The starting design is an antibody Fv that lies across strands and loops of the 10 kDa chaperonin, touching it with both VH and VL. Every structure and effect here comes from comparing predicted interfaces, and nothing is measured.

Target sequence: MASQFKKLAPLLNRVLIQKHEPVTKTASGILLQSSEDKQAVGKVVEAGPGQIDSKGNVIPTLVKPGDVVLLPDYGGQKIKLADQEFFIFRDSDIIGILHQ

Starting design: VH: QVQLTESGPGLVAPSQSLSITCTVSGFSLIFYDVHWVRQPPGKGLEWLVVIWLLGNEYYNSALKSRLSISKDNSKSQVFLKMNSLQTDDTAMYYCARTNRDIYWGQGTTLTVSS VL: DIELTQSPATLSVTPGDSVSLSCRASQSVFKSLHWYQQKSHESPRLLIKYTSESESGIPSRFSGSGSGTDFTLSINSVETEDFGMYFCQQAFSLRSTFGGGTKLEIK

The predicted pose of the binder on its target:
């Protein structure tokens, strides 16, 4: 059912995210078990316009397409678009934008 | 200042292998994806490969058997390798940083000639 | 791979004309579509990122619009420095691709 859909416009403060699954490989192709905590990282594909406050003003979503974000350990609604897997988060649930 | 600088051999004989280095400054490779793109003389842009900030690699499907990418985050270097060079691999080779803010290197010319 | 079709292939105009360049994707790329300008013997110059966001230092006469599969780069009142090649790039897919380009030339 959801795999038939190819497009989605996030509403309010919702954000469409493509999660990155970290992989560590040596030059020989051996996968390394990292002792570091795995962090859920994603790339913003599209962001909703923002929430509406009690006066009718739009509070813009703080992330933009192309932002790399740190995500919580769980959460987000999984969705399939054009046979690719994405997640919907609220911007308030996104931990932060990864910067240098 | 964000800067990407490509360096390579300039001239290589057919059937040999290419190794080009992208040296970056002003940012860390753990925060950004880096792409390689080439442009043959008088022609359009051809995307080659990307290495993501977390190390995932994705290749141009027509060239994947001849390409490899790797990086050394601590040395701020990204490496492109291409095997079995032919004369039509002659091109300008660029590296580019992407995600939110996009920066390109100045490019390095590769000529494949006997 | 996602194919990008740019049209027209060549656009001949007089300085002062306003023009629109088209980029059509074979499937949705959402807003992950960038526009570049390239002059002879130069590196590509980013003009517009993510459909409509102007890069710093780009003249306001350049603007981008569209979404999904249909994208437009608009140049209001072309100046002599604007002649050259224009490329679109999709950055949605794991394997990025470029359009074949539109040449903007003086009539």
């Amino acid at each position: 059912m959801a795999s038939q859909f190819k497009k989605l416009a996030p509403l309010l403060n919702r954000v469409l995210i493509q999660k990155h699954e970290p992989v560590t490989k040596t030059a020989s192709g051996i996968l390394l078990q990292s002792s570091e905590d795995k962090q859920a990282v994603g790339k913003v594909v599209e962001a909703g316009p923002g929430q509406i406050d009690s006066k009718g003003n739009v509070i813009p979503t703080l992330v933009k397409p192309g932002d790399v974000v740190l995500l919580p350990d769980y959460g987000g609604q999984k969705i399939k678009l054009a046979d690719q897997e994405f997640f919907i988060f609220r911007d308030s649930d996104i931990i932060g934008i990864l910067h240098q | 200042q964000v800067q990407l600088t490509e360096s390579g051999p300039g001239l290589v004989a057919p059937s040999q292998s290419l190794s080009i280095t992208c040296t970056v400054s002003g940012f860390s490779l753990i925060f950004y994806d880096v792409h390689w793109v080439r442009q043959p003389p008088g022609k359009g842009l051809e995307w080659l490969v990307v290495i993501w900030l977390l190390g995932n690699e994705y290749y141009n499907s027509a060239l994947k058997s001849r390409l490899s990418i790797s990086k050394d985050n601590s040395k701020s270097q990204v490496f492109l390798k291409m095997n079995s060079l032919q004369t039509d691999d002659t091109a300008m080779y660029y590296c580019a940083r992407t995600n939110r803010d996009i920066y390109w290197g100045q490019g390095t010319t590769l000529t494949v000639s006997s | 791979d996602i194919e990008l079709t740019q049209s027209p292939a060549t656009l001949s105009v007089t300085p002062g004309d306003s023009v629109s360049l088209s980029c059509r994707a074979s499937q949705s790329v959402f807003k992950s579509l960038h526009w570049y300008q390239q002059k002879s013997h130069e590196s590509p110059r980013l003009l517009i990122k993510y459909t409509s966001e102007s890069e710093s230092g780009i003249p306001s006469r350049f603007s981008g619009s569209g979404s999904g599969t249909d994208f437009t780069l608009s140049i209001n009142s072309v100046e002599t420095e604007d002649f050259g090649m224009y490329f679109c790039q999709q950055a949605f897919s794991l394997r990025s691709t470029f359009g074949g380009g539109t040449k903007l030339e003086i009539k």

Numbering is sequential along each chain, and residues without a VH or VL label belong to the target. VL Phe30 and VL Phe92 rest on a largely hydrophobic patch around Val45, while VL Tyr50 and VH Arg100 meet the stretch from Lys64 to Asp67. VH Trp52 lies against His20, VH Phe31 covers the target's C-terminus, and VH Asp33 forms a salt bridge with Lys43.

The first candidate changes VH phenylalanine 31 to serine, VH asparagine 99 to histidine and VL tyrosine 50 to threonine. After these edits, the binder shows a large predicted loss in affinity. The original side chains cover His99 and Gln100, Val68, and Pro65 and Gly66, respectively. The variant cannot be placed reliably, so lost aromatic packing is only a plausible cause.

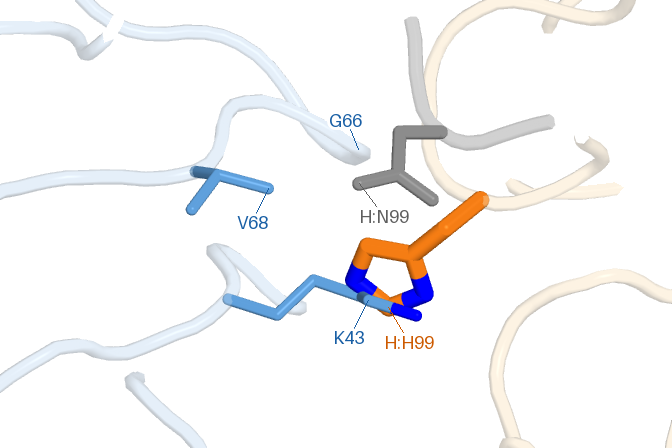
VH asparagine 99 to histidine, overlaid on the earlier pose near Lys43, Gly66 and Val68, with the old side chain gray, the new one orange and target residues blue. Here and below, any dashes link polar atoms that lie close in one sampled model; the text follows the consensus of the predictions, so the two can differ.

Next come VH tryptophan 52 to threonine and VH asparagine 99 to glutamine. Predicted affinity, set against the working design, comes out far behind. The old residues touch His20 and Val68, but no trustworthy pose shows what their replacements do.

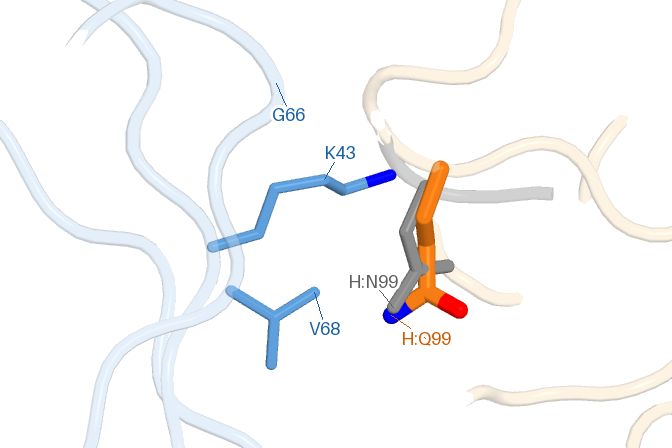
VH asparagine 99 to glutamine, near Lys43, Gly66 and Val68.

Taken together, VH phenylalanine 31 to threonine, VH tryptophan 52 to leucine and VL phenylalanine 92 to histidine appear to strongly disfavor modelled binding. The new contacts are uncertain, though a polar histidine may poorly replace the phenyl ring against Val45, Gln84 and Phe86.

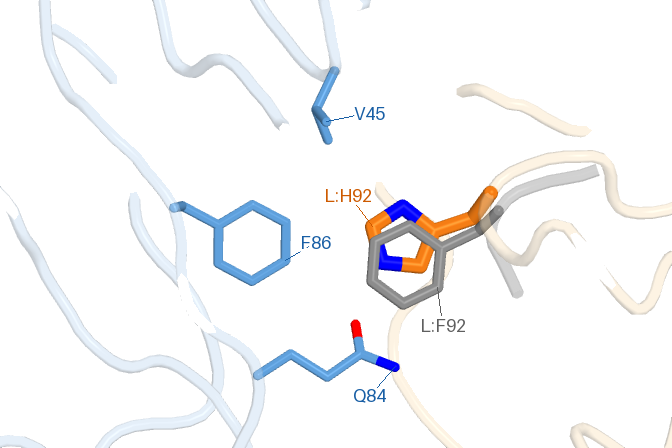
VL phenylalanine 92 to histidine, overlaid on the earlier pose beside Val45, Gln84 and Phe86.

After VH leucine 53 to tyrosine and VH leucine 54 to phenylalanine, expected affinity drops sharply. The first leucine grazes His20 and Val68, and the second sits on Pro22 and Val41. Rings might crowd this surface, although there is no dependable structure to check.

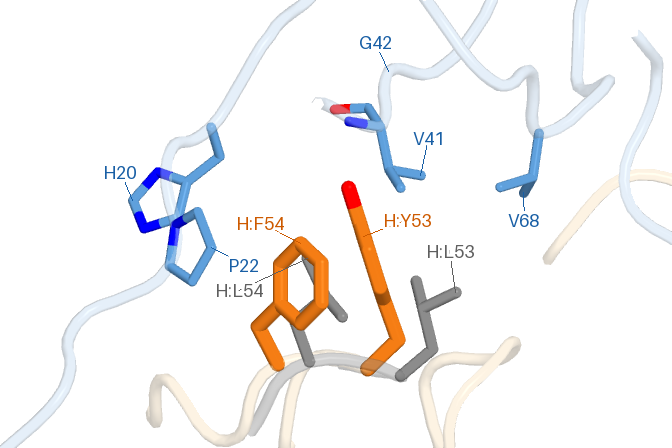
VH leucine 53 to tyrosine and VH leucine 54 to phenylalanine, near His20, Pro22, Val41 and Val68.

With VH asparagine 99 to tryptophan and VL tyrosine 50 to threonine, computed affinity trails far behind the working design. The pose is unresolved, leaving added bulk by Val68 and lost cover over Pro65 and Gly66 as possible causes.

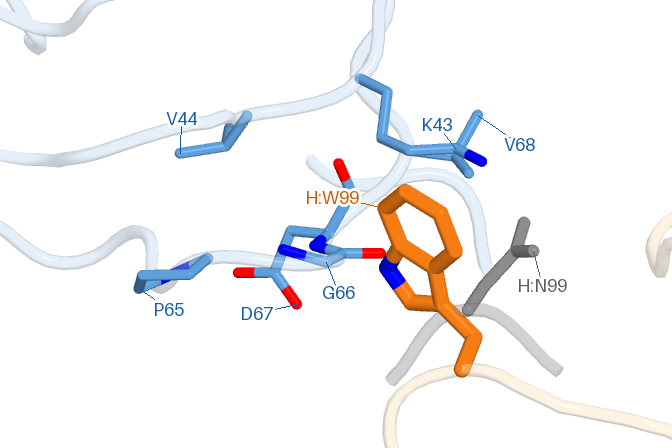
VH asparagine 99 to tryptophan, overlaid on the earlier pose near Lys43, Asp67 and Val68.

As a set, VH phenylalanine 27 to tryptophan, VH phenylalanine 31 to tyrosine and VL tyrosine 50 to proline are predicted to weaken binding greatly. Both VH positions originally lie by Gln100, while proline removes the ring over Pro65 and could distort its own loop. No clear pose separates these effects.

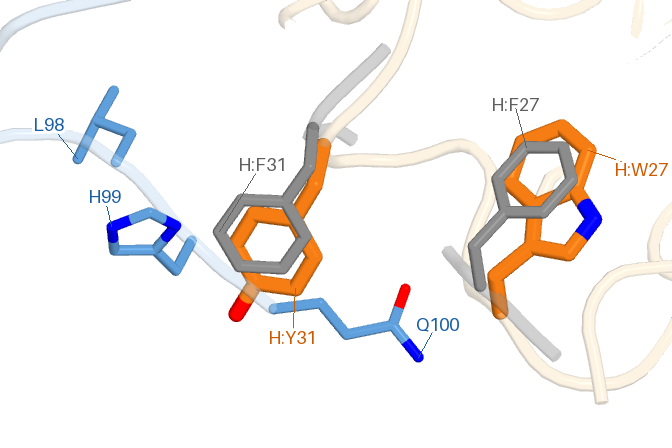
VH phenylalanine 27 to tryptophan and VH phenylalanine 31 to tyrosine, overlaid on the earlier pose by Leu98, His99 and Gln100.

After VH aspartate 33 to leucine and VL leucine 94 to phenylalanine, the binder shows a steep loss in predicted affinity. Leucine cannot keep the salt bridge to Lys43, and the original VL Leu94 only brushes Gln18. With the variant's placement uncertain, neither edit can take the blame alone.

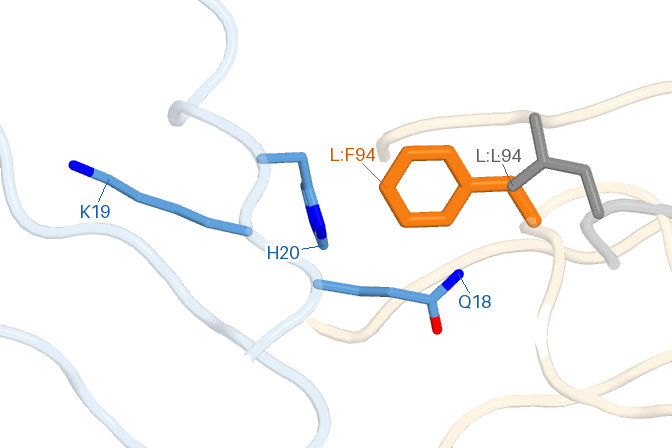
VL leucine 94 to phenylalanine, near Gln18, Lys19 and His20.

Another candidate combines VH phenylalanine 27 to tyrosine, VH tyrosine 32 to glutamine and VH aspartate 33 to methionine. Its modelled affinity comes out far behind. The old rings merely skim Gln100, so removing the charge facing Lys43 is a tempting explanation, though no reliable pose confirms it.

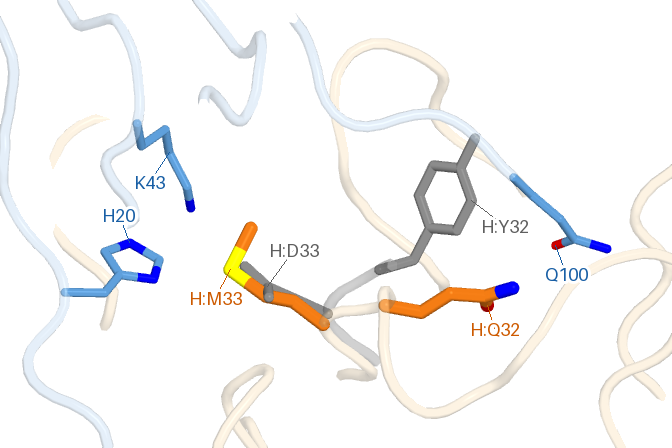
VH tyrosine 32 to glutamine and VH aspartate 33 to methionine, overlaid on the earlier pose near His20, Lys43 and Gln100.

Together, VH tryptophan 52 to threonine and VL lysine 31 to arginine appear roughly neutral for predicted binding. The small threonine has no steady hold on His20, and arginine, like lysine, just grazes Glu46. Lys43 trades its salt bridge with VH Asp33 for a hydrogen bond to the VL Ala91 backbone, while VL Phe30 gains contact with Glu46. These shifts may cancel out, and the starting design remains the working design.

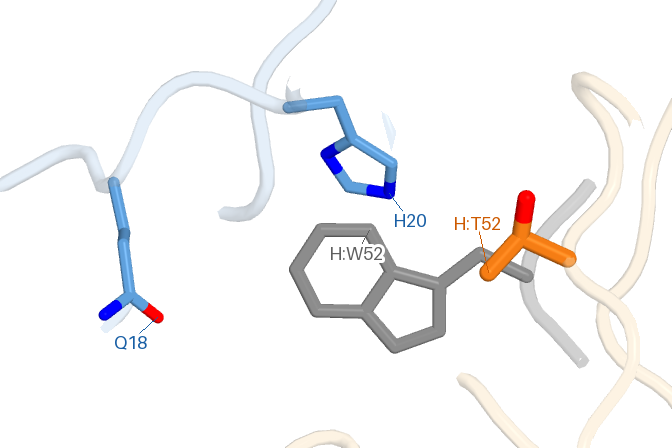
VH tryptophan 52 to threonine, beside Gln18 and His20.

After VH serine 28 to histidine, VH asparagine 56 to isoleucine and VL tyrosine 50 to phenylalanine, computed affinity falls heavily. Originally, the serine backbone bonds to Gln100, the asparagine brushes Glu21 and the tyrosine covers Pro65 and Gly66. Without a credible new pose, contacts cannot explain the loss.

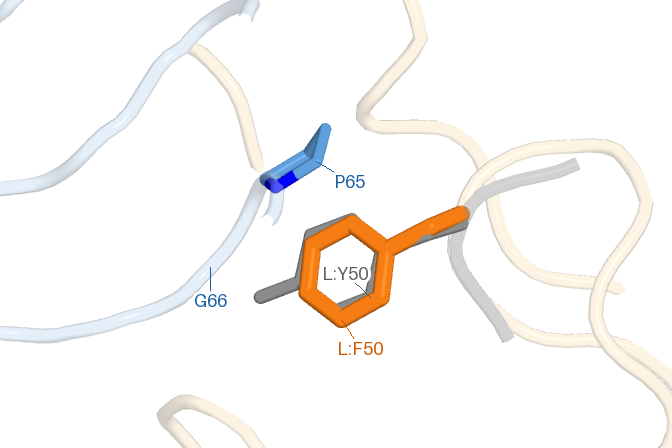
VL tyrosine 50 to phenylalanine, beside Pro65 and Gly66.

With VH phenylalanine 31 to lysine and VL phenylalanine 30 to isoleucine, expected affinity lands far behind the working design. One ring had covered His99 and Gln100, and the other Lys7, Leu16, Val45 and Leu81. Their broad faces may be hard to replace, though the new arrangement is uncertain.

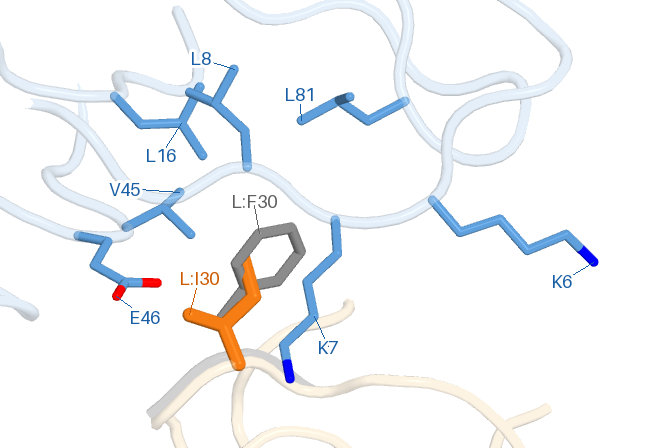
VL phenylalanine 30 to isoleucine, overlaid on the earlier pose among Lys7, Leu16, Val45 and Leu81.

Taken together, VH tryptophan 52 to threonine, VL lysine 31 to arginine and VL leucine 94 to phenylalanine appear to favor predicted binding, and this becomes the working design. VL Phe94 and VH Thr52 both press against His20, and Lys43 again switches from VH Asp33 to the VL Ala91 backbone. The first two edits were neutral as a pair, so the phenylalanine makes the difference in this setting. Its ring probably supplies packing on His20 that leucine cannot reach.

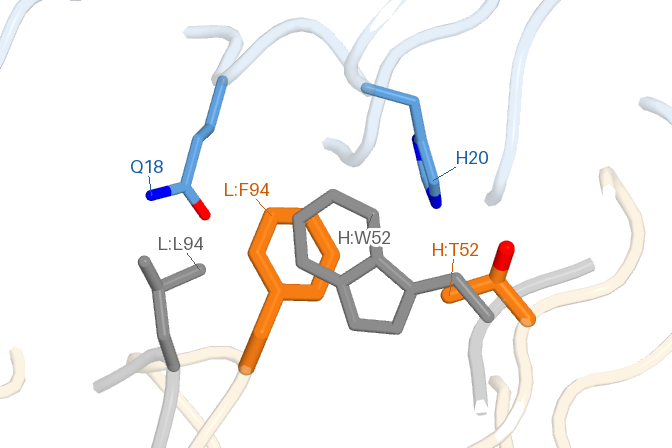
VH tryptophan 52 to threonine and VL leucine 94 to phenylalanine, beside Gln18 and His20.

After VL arginine 31 to lysine and VL phenylalanine 94 to leucine, the binder shows a predicted loss relative to the new working design. Lysine settles against Glu46, but leucine gives up His20, and VH Leu53 and VH Leu54 lose their packing on Val68 and Val41. This fits a role for the ring in steadying the interface.

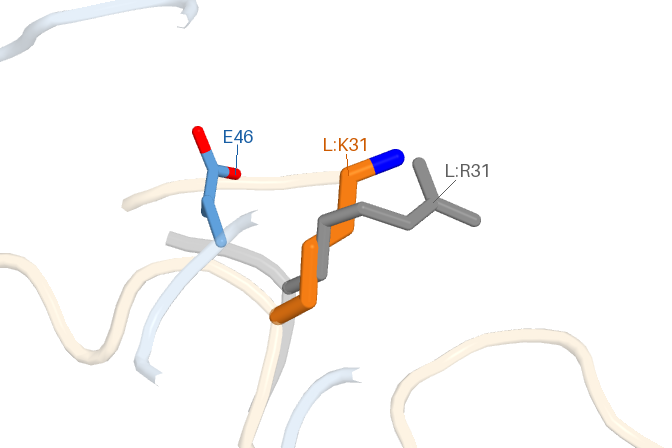
VL arginine 31 to lysine, beside Glu46.

With VH isoleucine 30 to threonine, VL serine 32 to glutamine and VL phenylalanine 94 to leucine, modelled affinity comes out far behind. The first two positions had no consistent target contact. Losing the ring on His20 probably contributes, but the variant has no convincing pose to explain so large a drop.

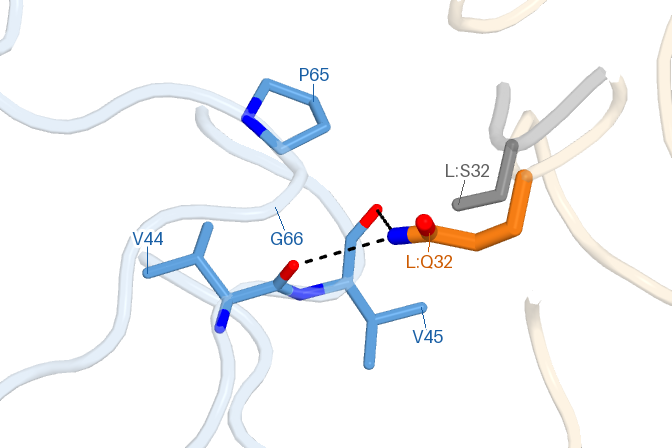
VL serine 32 to glutamine, near Val44, Val45, Pro65 and Gly66.

As a pair, VH tyrosine 32 to threonine and VL tyrosine 50 to methionine appear to disfavor computed binding. Methionine still covers Pro65 and Gly66, but threonine loses a light touch on His99 and Gln100. The VH Ser28 bond to Gln100 and the VH Leu53 contact with Val68 also disappear. New contacts, including a salt bridge from VL Arg31 to Glu46, apparently do not compensate.

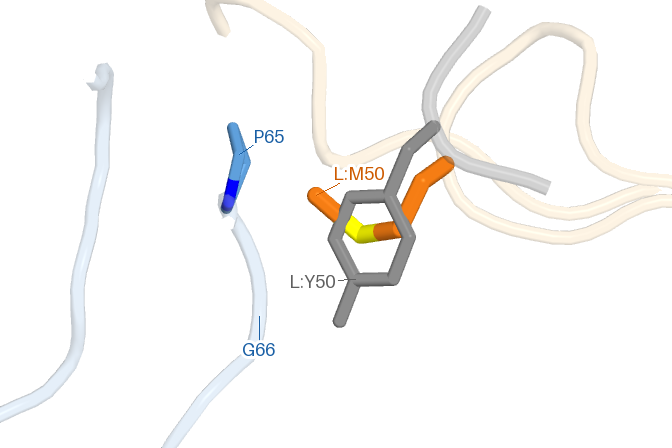
VL tyrosine 50 to methionine, beside Pro65 and Gly66.

After VH phenylalanine 31 to tyrosine and VH threonine 52 to leucine, the binder shows a predicted gain in affinity, and both edits join the working design. Tyrosine keeps His99 and Gln100 while extending to Leu98. Leucine stays against His20, and VL Phe94 now also meets Gln18. The longer aromatic side chain and the more hydrophobic neighbor for His20 could both help, but their shares cannot be separated.

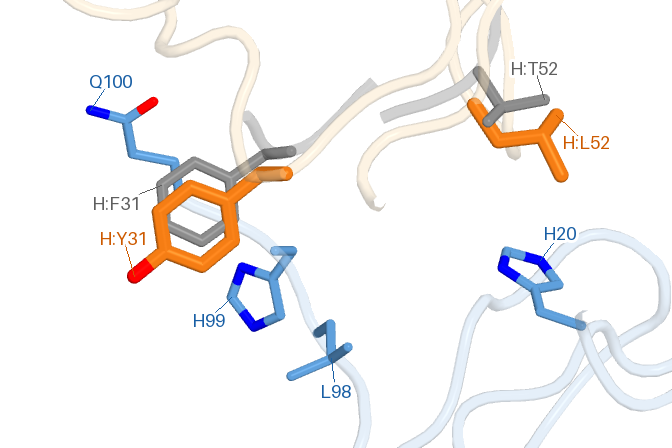
VH phenylalanine 31 to tyrosine and VH threonine 52 to leucine, with His20, Leu98, His99 and Gln100.

With VH asparagine 56 to lysine, VL tyrosine 50 to glycine and VL phenylalanine 92 to valine, expected affinity falls far behind. These edits remove an amide that now bonds to the Glu21 backbone, along with the rings over Pro65 and the Val45 patch. Any of them could matter, and the variant cannot be positioned with confidence.

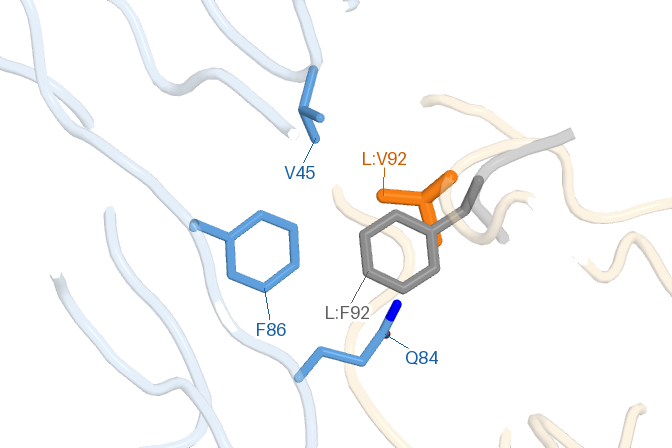
VL phenylalanine 92 to valine, near Val45, Gln84 and Phe86.

Together, VH tyrosine 31 to phenylalanine and VL phenylalanine 94 to leucine appear to strongly disfavor predicted binding. The VH position lets go of Leu98, and the VL position loses Gln18 and His20. Hydrogen bonds from VH Tyr32 to the Gln100 backbone and from the VL Phe92 backbone to Lys43 also vanish, suggesting that the replaced residues help seat their neighbors.

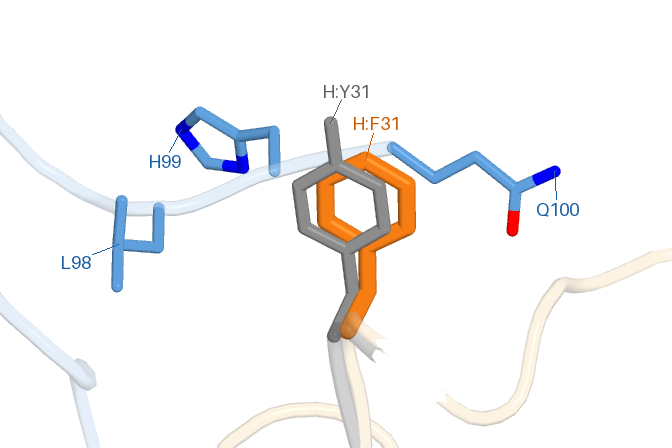
VH tyrosine 31 to phenylalanine, beside Leu98, His99 and Gln100.

The best design overall differs from the start by VH phenylalanine 31 to tyrosine, VH tryptophan 52 to leucine, VL lysine 31 to arginine and VL leucine 94 to phenylalanine. It is predicted to bind far better than the start, with moderate confidence in its interface.

Final design: VH: QVQLTESGPGLVAPSQSLSITCTVSGFSLIYYDVHWVRQPPGKGLEWLVVILLLGNEYYNSALKSRLSISKDNSKSQVFLKMNSLQTDDTAMYYCARTNRDIYWGQGTTLTVSS VL: DIELTQSPATLSVTPGDSVSLSCRASQSVFRSLHWYQQKSHESPRLLIKYTSESESGIPSRFSGSGSGTDFTLSINSVETEDFGMYFCQQAFSFRSTFGGGTKLEIK

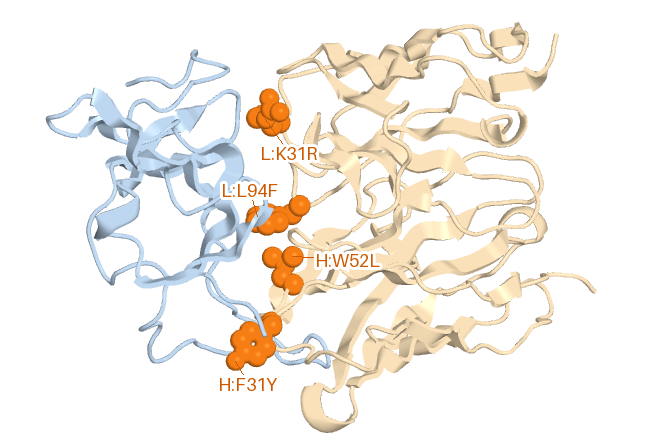
The final complex, with the target pale blue, the binder pale orange and side chains that differ from the start as orange spheres.

Against this target, the predictions favor broad aromatic and aliphatic packing, supported by hydrogen bonds involving the backbone. The clearest evidence is for phenylalanine at VL 94, against Gln18 and His20, where it helps alongside a smaller residue at VH 52. Tyrosine at VH 31 on the C-terminus and leucine at VH 52 on His20 are favored as a pair. Arginine at VL 31 is carried along without a demonstrated benefit of its own.

The predictions also favor keeping VL Phe30 and VL Phe92 around Val45, VL Tyr50 over Pro65 and Gly66, VH Leu53 and VH Asn99 on Val68, VH Leu54 on Val41 and VH Asn56 by Glu21. VH Arg100 bonds to the Pro65 backbone but is never varied. Candidates that strip those rings, enlarge the residues facing Val41 and Val68, or make VH Asp33 hydrophobic fare poorly, even though that aspartate's salt bridge is absent from the final model. All of these warnings come from combined edits, so they are less certain for any single position.